Biochemist: The target is UDP-glucose 4-epimerase from Bacteroidota: MKRVDATDKAKNLIQQLKEKHGDLMFYQAGGCCEGTQPQCFRKGEFYLRYKDVCIGTIEDIEFWVDKDLFEYWKHAHFELDVIDAIGAGGFSLEVPLGKTFKVNYRIFTQDEINLLDEVKLNT

The starting nanobody, numbered sequentially, is: QVQLVESGGGLVQAEGSLRLSCLVSGDIGTIYFMGWYRQAPGKQREFVARISNKGDTLYADSVRGRFTISKDNSKKTLYLQMGSLQPEDTAVYYCRLSSRGDYWGQGTQVTVSS

Modelled complex:
């Protein structure tokens, strides 16, 4: 059972960003309001912290989350989506395109929890 | 205690150039990204450019090829070299920094006359 997946809109934006920027990474911080939005960077642009968690891949792109965010959401499925937003958030690669990545969460069923993929830790 | 202070704004003729500076002071930990936003009268604040800790850049399409972002880590200073300025570039320009927190400067006015 995958922990992270994406809508078709998000997959289409990912392909545009791959063409423009090459290899990508996703990172979602914990904490304040902007910490609830995933950010997309060129692979290696964001320095991962010790024990940050890779919860899976989307289109072969690793999706990393803060270790404390993962402890809070470890039983939730992350659906990566895209909204149109101007003047919103961060230094993420989609921002100049007038778009913002977001995550829709749902709690796994008990049957899904029994089948979850293992995560990878940044060590 | 963290402060971002922009300077270098002013009045300039179309096709002219300006260089903006942003001095960072205080204890900010590890800086991930530094960048510039701008807000024209009656418009939403919009992304202009940013630079990563490694020096990788990102520009809005409207400024690509005309503006150059850079930084000097030893001076804790971010720069925006603005060339081929047009009246549409008239705005308050804000320095923004992403570290453990998210910090904004007070802004510096850039006015481009025709």

Structural biologist: All structures and binding outcomes here are computer predictions, not measurements.

Biochemist: What happens with Ser98 to Tyr and Asp102 to Trp, in the nanobody's CDR3?

Structural biologist: This variant is a better predicted binder and becomes the baseline. Residue 98 moves from the target's Phe91 to its Phe46. Asp102 has no lasting contact, whereas Trp102 lies against target Gly35, Gly90 and Phe91. The binder's Trp104 also gains a hydrogen bond to target Glu34. The rings probably bury more nonpolar surface, though their contributions can't be separated.

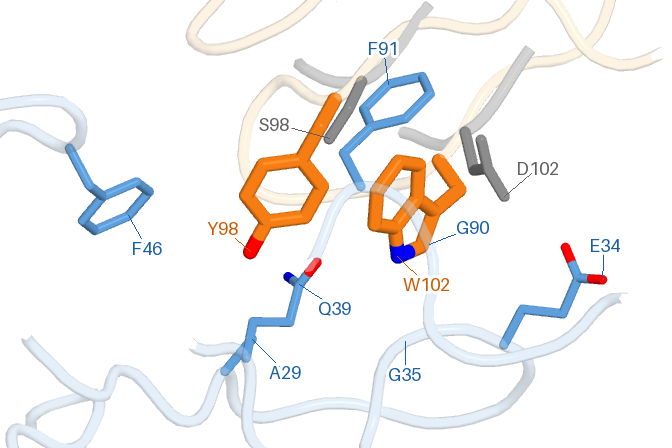
Asp102 to Trp and Ser98 to Tyr near target Phe46, Gly90 and Phe91, with old side chains gray, new ones orange and target residues blue. Throughout, dashed lines are the polar contacts of just the one model drawn; the discussion ignores those that don't recur across predictions.

Biochemist: And Asp56 to Val in CDR2, with Arg96 to Thr in CDR3?

Structural biologist: Predicted affinity is much lower. Thr96 still touches the target's Phe91 but cannot make arginine's salt bridge to Glu34. Val56 only grazes target Glu45, which Asp56 rests against. The hydrogen bonds from binder Trp104 and the Thr57 backbone also disappear. Losing the salt bridge is a plausible cause.

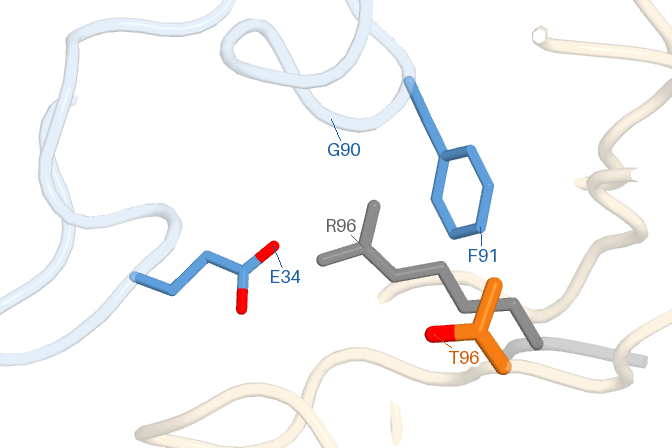
Arg96 to Thr beside target Glu34, Gly90 and Phe91.

Biochemist: What about Asp56 to Tyr and Leu58 to Tyr, both in CDR2?

Structural biologist: The pair is expected to hurt badly. Tyr56 meets the target's Arg42 and Glu45. Tyr58 keeps leucine's contacts with target Leu93 and Pro96, adding His21 and a hydrogen bond to the Leu93 backbone. Yet binder Thr57 and Trp104 lose their hydrogen bonds, so the extra bulk may shift the nanobody.

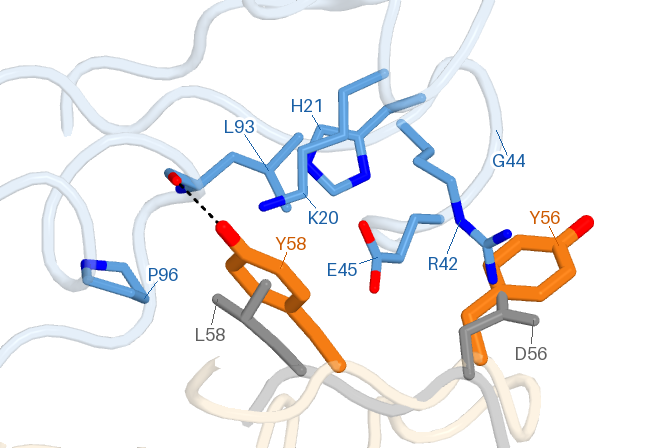
Leu58 to Tyr and Asp56 to Tyr near target His21, Arg42, Glu45, Leu93 and Pro96.

Biochemist: Suppose Asp56 to Tyr comes with the neighboring Thr57 to Tyr instead?

Structural biologist: Predicted binding is about the same, and the baseline stays. Tyr56 hydrogen bonds to the target's His21 and touches Arg42 and Glu45. Residue 57 loses its backbone hydrogen bond to target Arg42, while binder Ser52 gains a bond to Glu45. Since Tyr56 is tolerated here, Tyr58 looks like the previous variant's problem.

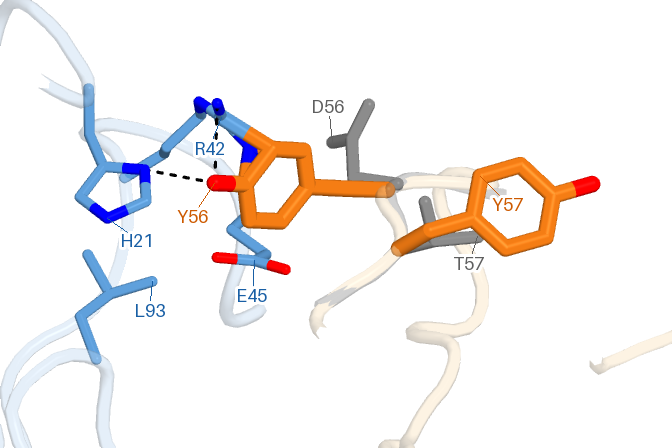
Asp56 to Tyr and Thr57 to Tyr near target His21, Arg42 and Glu45.

Biochemist: How does Phe33 to Asn in CDR1 fare with Arg96 to Tyr?

Structural biologist: It is a far poorer predicted binder, and the model cannot place it reliably. In the baseline, Phe33 nestles against the target's Phe41, Glu45 and Phe91, and Arg96 pairs with Glu34. A small amide is probably a poor substitute in that aromatic cluster, and tyrosine lacks the charge for a salt bridge.

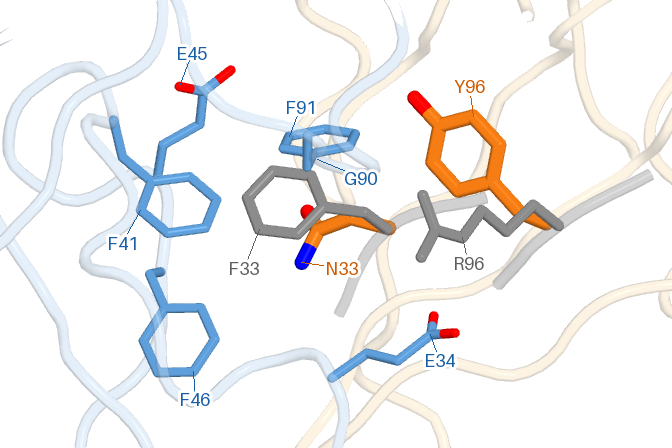
Phe33 to Asn and Arg96 to Tyr near target Glu34, Phe41 and Phe91.

Biochemist: Take Tyr32 to Leu in CDR1 and Arg50 to Lys in CDR2.

Structural biologist: They are computed to be strongly unfavorable, with no dependable binding orientation. Tyr32 normally touches the target's Phe46 and Tyr47. Arg50 forms a salt bridge with target Glu45, lies against Phe91 and hydrogen bonds to its backbone. Lysine keeps the charge but may be unable to do all that without arginine's flat, branched tip.

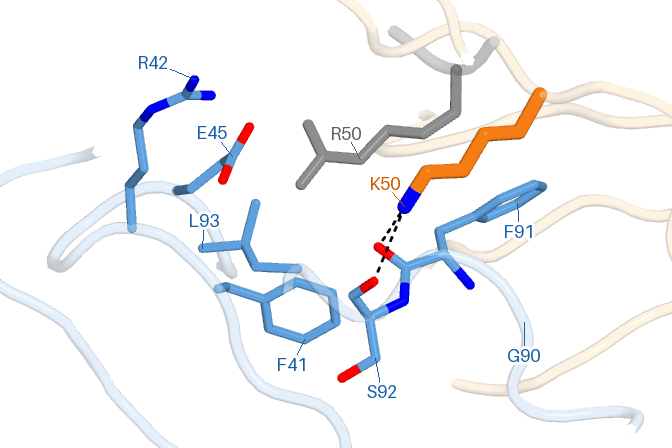
Arg50 to Lys near target Arg42, Glu45 and Phe91.

Biochemist: What do Arg50 to Tyr and Lys54 to Val do in CDR2?

Structural biologist: They are predicted to diminish binding sharply. Tyr50 still touches the target's Phe91 and hydrogen bonds to Arg42, but the Glu45 salt bridge and Phe91 backbone bond are gone. Val54 contacts target Glu45, giving up lysine's contact with Tyr47 and bond to the Gly44 backbone. A ring at 50 seemingly cannot replace arginine's polar interactions.

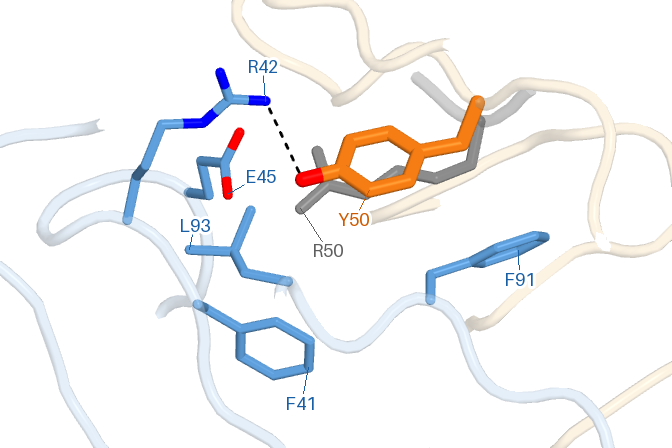
Arg50 to Tyr near target Arg42, Glu45 and Phe91.

Biochemist: How about Tyr32 to Asp in CDR1 and Trp102 to Tyr in CDR3?

Structural biologist: Predicted affinity is higher, so both join the baseline. Asp32 keeps the target's Phe46, gives up Tyr47 and forms a salt bridge with Arg49. Tyr102 retains tryptophan's contacts, reaches target Glu34, and hydrogen bonds to Gln39 and the Phe91 backbone. Binder Tyr98 now touches Phe91 too. Either the charge pair or the slimmer ring with its hydroxyl could account for the gain.

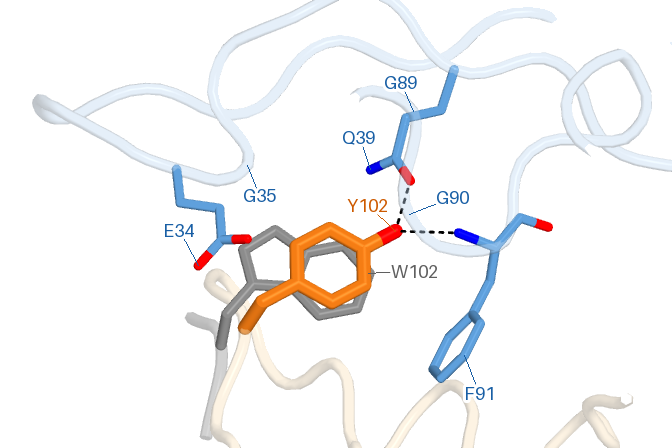
Trp102 to Tyr among target Glu34, Gly35, Gln39, Gly90 and Phe91.

Biochemist: What if Lys54 to Val is paired with Gly101 to Ser in CDR3?

Structural biologist: The pair is computed to be roughly neutral and isn't kept. Val54 trades the hydrogen bond to the target's Gly44 for contact with Glu45 and Tyr47. Residue 101 only brushes target Glu34 either way. That tolerance suggests Tyr50 was the main liability when it accompanied Val54.

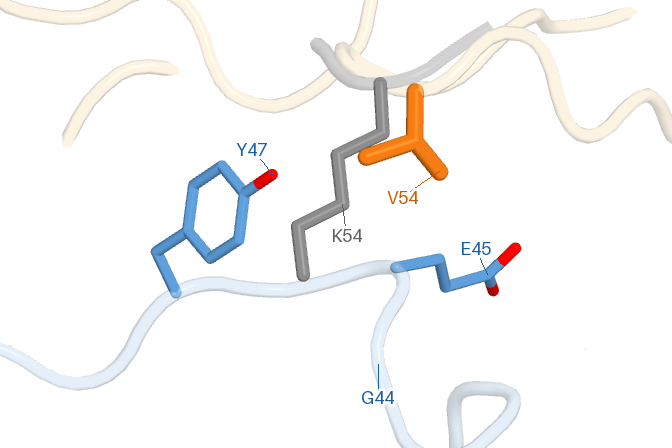
Lys54 to Val beside target Gly44, Glu45 and Tyr47.

Biochemist: And Phe33 to Asp in CDR1, with Leu58 to Ile in CDR2?

Structural biologist: Predicted affinity drops steeply, and no reliable complex emerges. Aspartate puts a charge where Phe33 meets the target's Phe41, Phe46, Phe91 and acidic Glu45, which seems the harsher change. Isoleucine's earlier branching could also spoil leucine's fit against target Leu93 and Pro96.

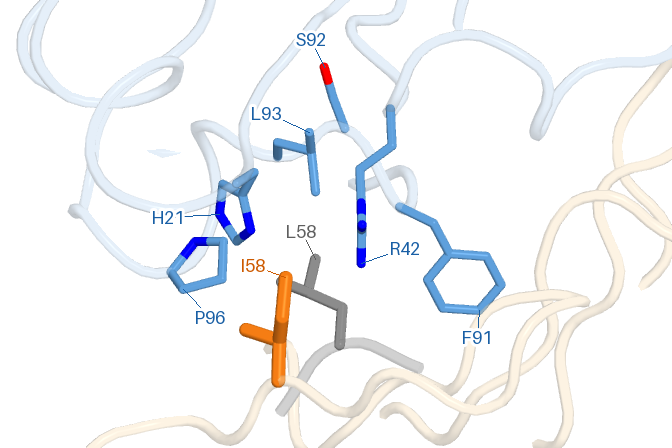
Leu58 to Ile near target Leu93 and Pro96.

Biochemist: What comes of Asp32 back to Tyr, together with Leu58 to Arg?

Structural biologist: This is a much poorer predicted binder. Tyr32 regains the target's Tyr47 but forfeits the Arg49 salt bridge. Arg58 hydrogen bonds to target His21, loses Pro96 and brings positive charge near Arg42. The binder's framework Tyr37 also slips off Phe91. Earlier baselines accommodate Tyr32, so a charge on this nonpolar patch is the stronger suspect.

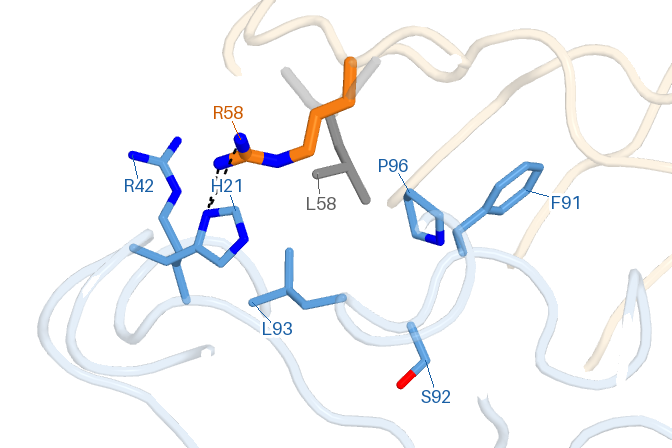
Leu58 to Arg near target His21, Arg42, Leu93 and Pro96.

Biochemist: Within CDR3, what about Tyr98 to Phe and Arg100 to Gln?

Structural biologist: Predicted affinity hardly changes, so the baseline stands. Phe98 touches the target's Ala29 instead of Phe46 and Phe91. Gln100 removes a positive charge near target Arg49 but makes little contact. Neither the hydroxyl nor that charge appears decisive, unless their effects cancel.

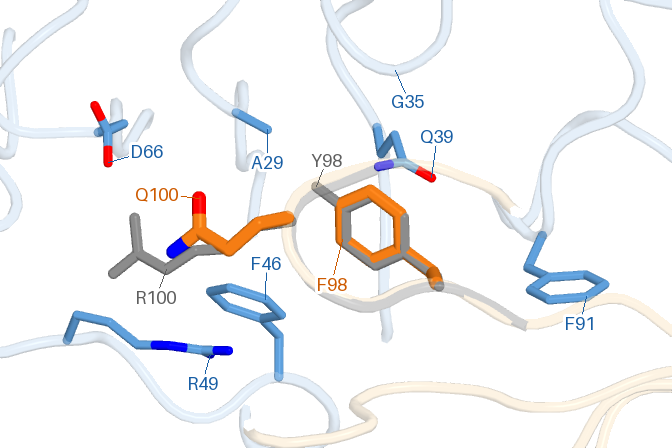
Tyr98 to Phe and Arg100 to Gln near target Ala29, Phe46, Arg49 and Phe91.

Biochemist: How do Arg50 to Asp and Ser52 to His fare in CDR2?

Structural biologist: They are expected to hurt severely, leaving the binding mode uncertain. Asp50 would offer negative charge to the target's Glu45 in place of arginine's salt bridge, probably repelling it. Ser52 only skims Glu45, and the larger histidine might add crowding.

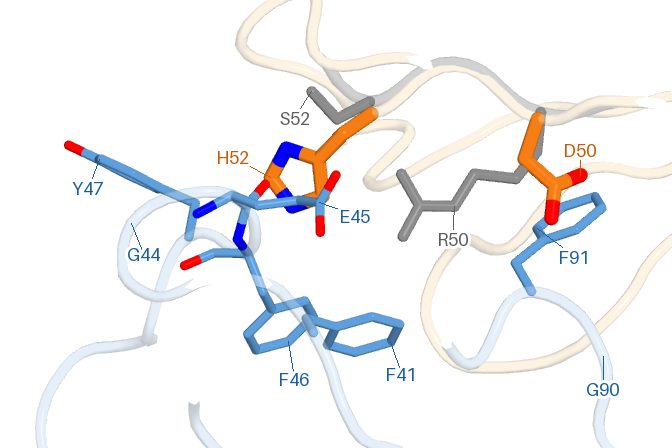
Arg50 to Asp and Ser52 to His, overlaid on the baseline's pose, near target Glu45 and Phe91.

Biochemist: Consider Tyr98 to Ser and Tyr102 to Asp in CDR3.

Structural biologist: Restoring these starting residues is computed to be unfavorable. Ser98 keeps the target's Phe91 but loses Phe46. Asp102 holds none of tyrosine's contacts, and binder Arg96 loses its salt bridge to target Glu34. This supports the value of the rings as a pair.

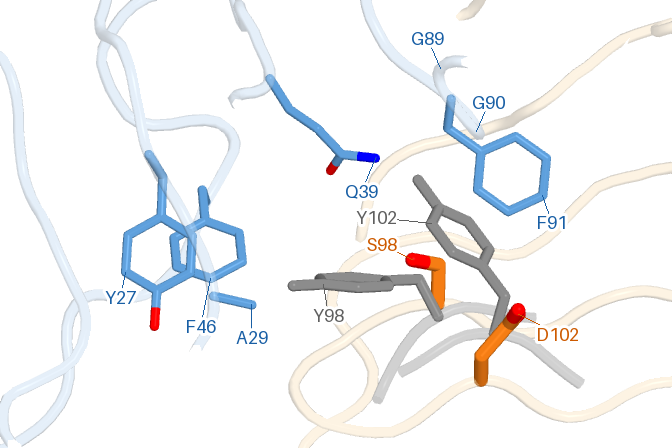
Tyr102 to Asp and Tyr98 to Ser near target Gln39, Phe46 and Phe91.

Biochemist: What about Thr30 to Arg in CDR1 and Arg50 to Ile in CDR2?

Structural biologist: Predicted affinity is far lower, and the model finds no convincing placement. Thr30 lies at the edge of the target's Arg49, so arginine there could be repelled. Isoleucine at 50 can supply neither the salt bridge to target Glu45 nor the hydrogen bond to the Phe91 backbone.

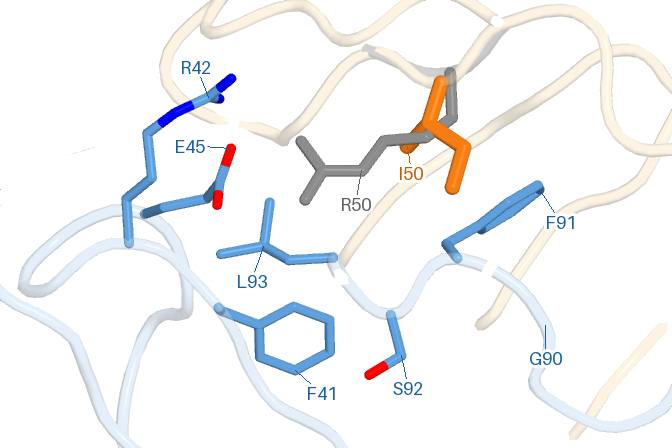
Arg50 to Ile, overlaid on the baseline's pose, near target Glu45 and Phe91.

Biochemist: And Asp56 to Lys in CDR2, with Tyr102 to Asn in CDR3?

Structural biologist: These are predicted to diminish binding greatly. Lys56 might seem suited to the target's Glu45, but it hardly reaches it. Asn102 only grazes target Glu34 and Gly35, losing tyrosine's hydrogen bonds and contact with Phe91. Binder Arg100 gains bonds to target Tyr27 and Asp52, apparently too little compensation.

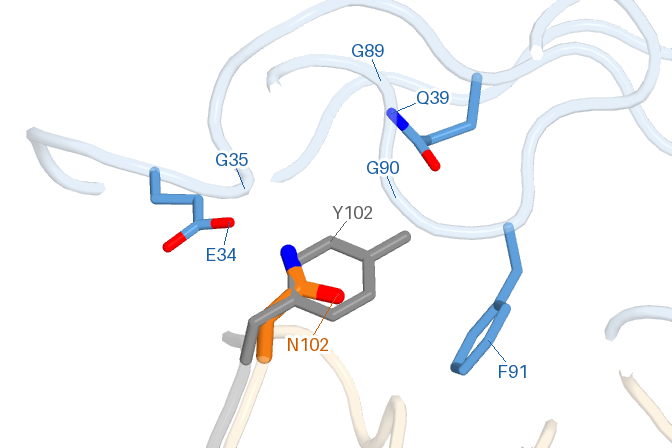
Tyr102 to Asn near target Glu34, Gly35, Gln39 and Phe91.

Biochemist: What happens with the nanobody's Gly35 to Met in CDR1 and Thr57 to Asp in CDR2?

Structural biologist: The combination is computed to be highly unfavorable. Asp57 preserves the backbone hydrogen bond to the target's Arg42. Met35 presses against target Phe91, which glycine scarcely touches, while binder Tyr37, Arg50 and Arg96 all lose their packing against that ring. Methionine probably fills space that Phe91 needs.

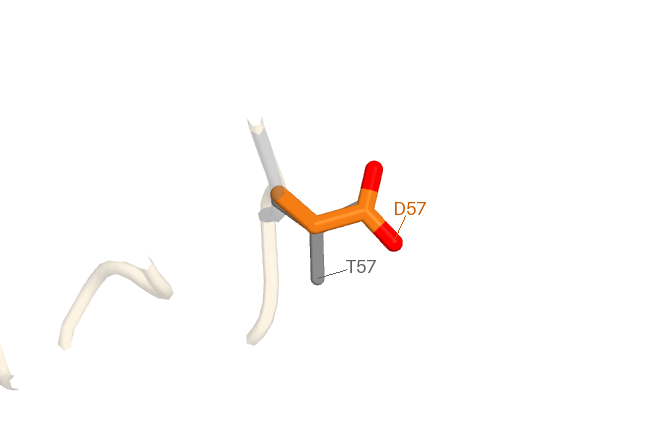
Thr57 to Asp, with no target residue close enough to be drawn.

Biochemist: Which design comes out best overall?

Structural biologist: The baseline carrying Tyr32 to Asp, Ser98 to Tyr and Asp102 to Tyr. It is a far better predicted binder than the start, with a confidently modelled interface: QVQLVESGGGLVQAEGSLRLSCLVSGDIGTIDFMGWYRQAPGKQREFVARISNKGDTLYADSVRGRFTISKDNSKKTLYLQMGSLQPEDTAVYYCRLYSRGYYWGQGTQVTVSS

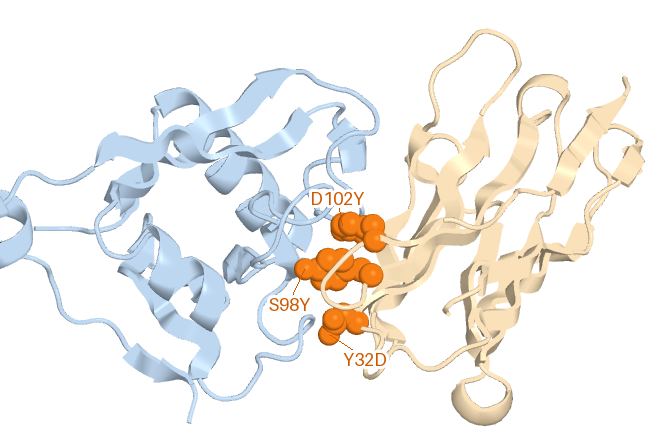
The final complex, with the target pale blue, the binder pale orange and side chains that differ from the start as orange spheres.

Biochemist: So what does this target want from a binder?

Structural biologist: The predictions favor enclosing the target's Phe91 with binder Phe33, Tyr37, Phe47, Arg50, Arg96, Tyr98 and Tyr102, while Gly35 leaves it room. They favor an aromatic ring at 98, tyrosine at 102 to hydrogen bond with target Gln39, and leucine at 58 against target Leu93 and Pro96. Around that core, binder Arg50, Arg96 and Asp32 pair with target Glu45, Glu34 and Arg49, respectively. Binder positions 54, 56, 57, 100 and 101 accept some substitutions without predicted gain.

The predictions argue against replacing the binder's Arg50, Arg96 or Leu58, putting small polar residues at 33 or 102, or adding bulk at 35. Because every mutation comes with a partner, these preferences for individual positions remain inferences.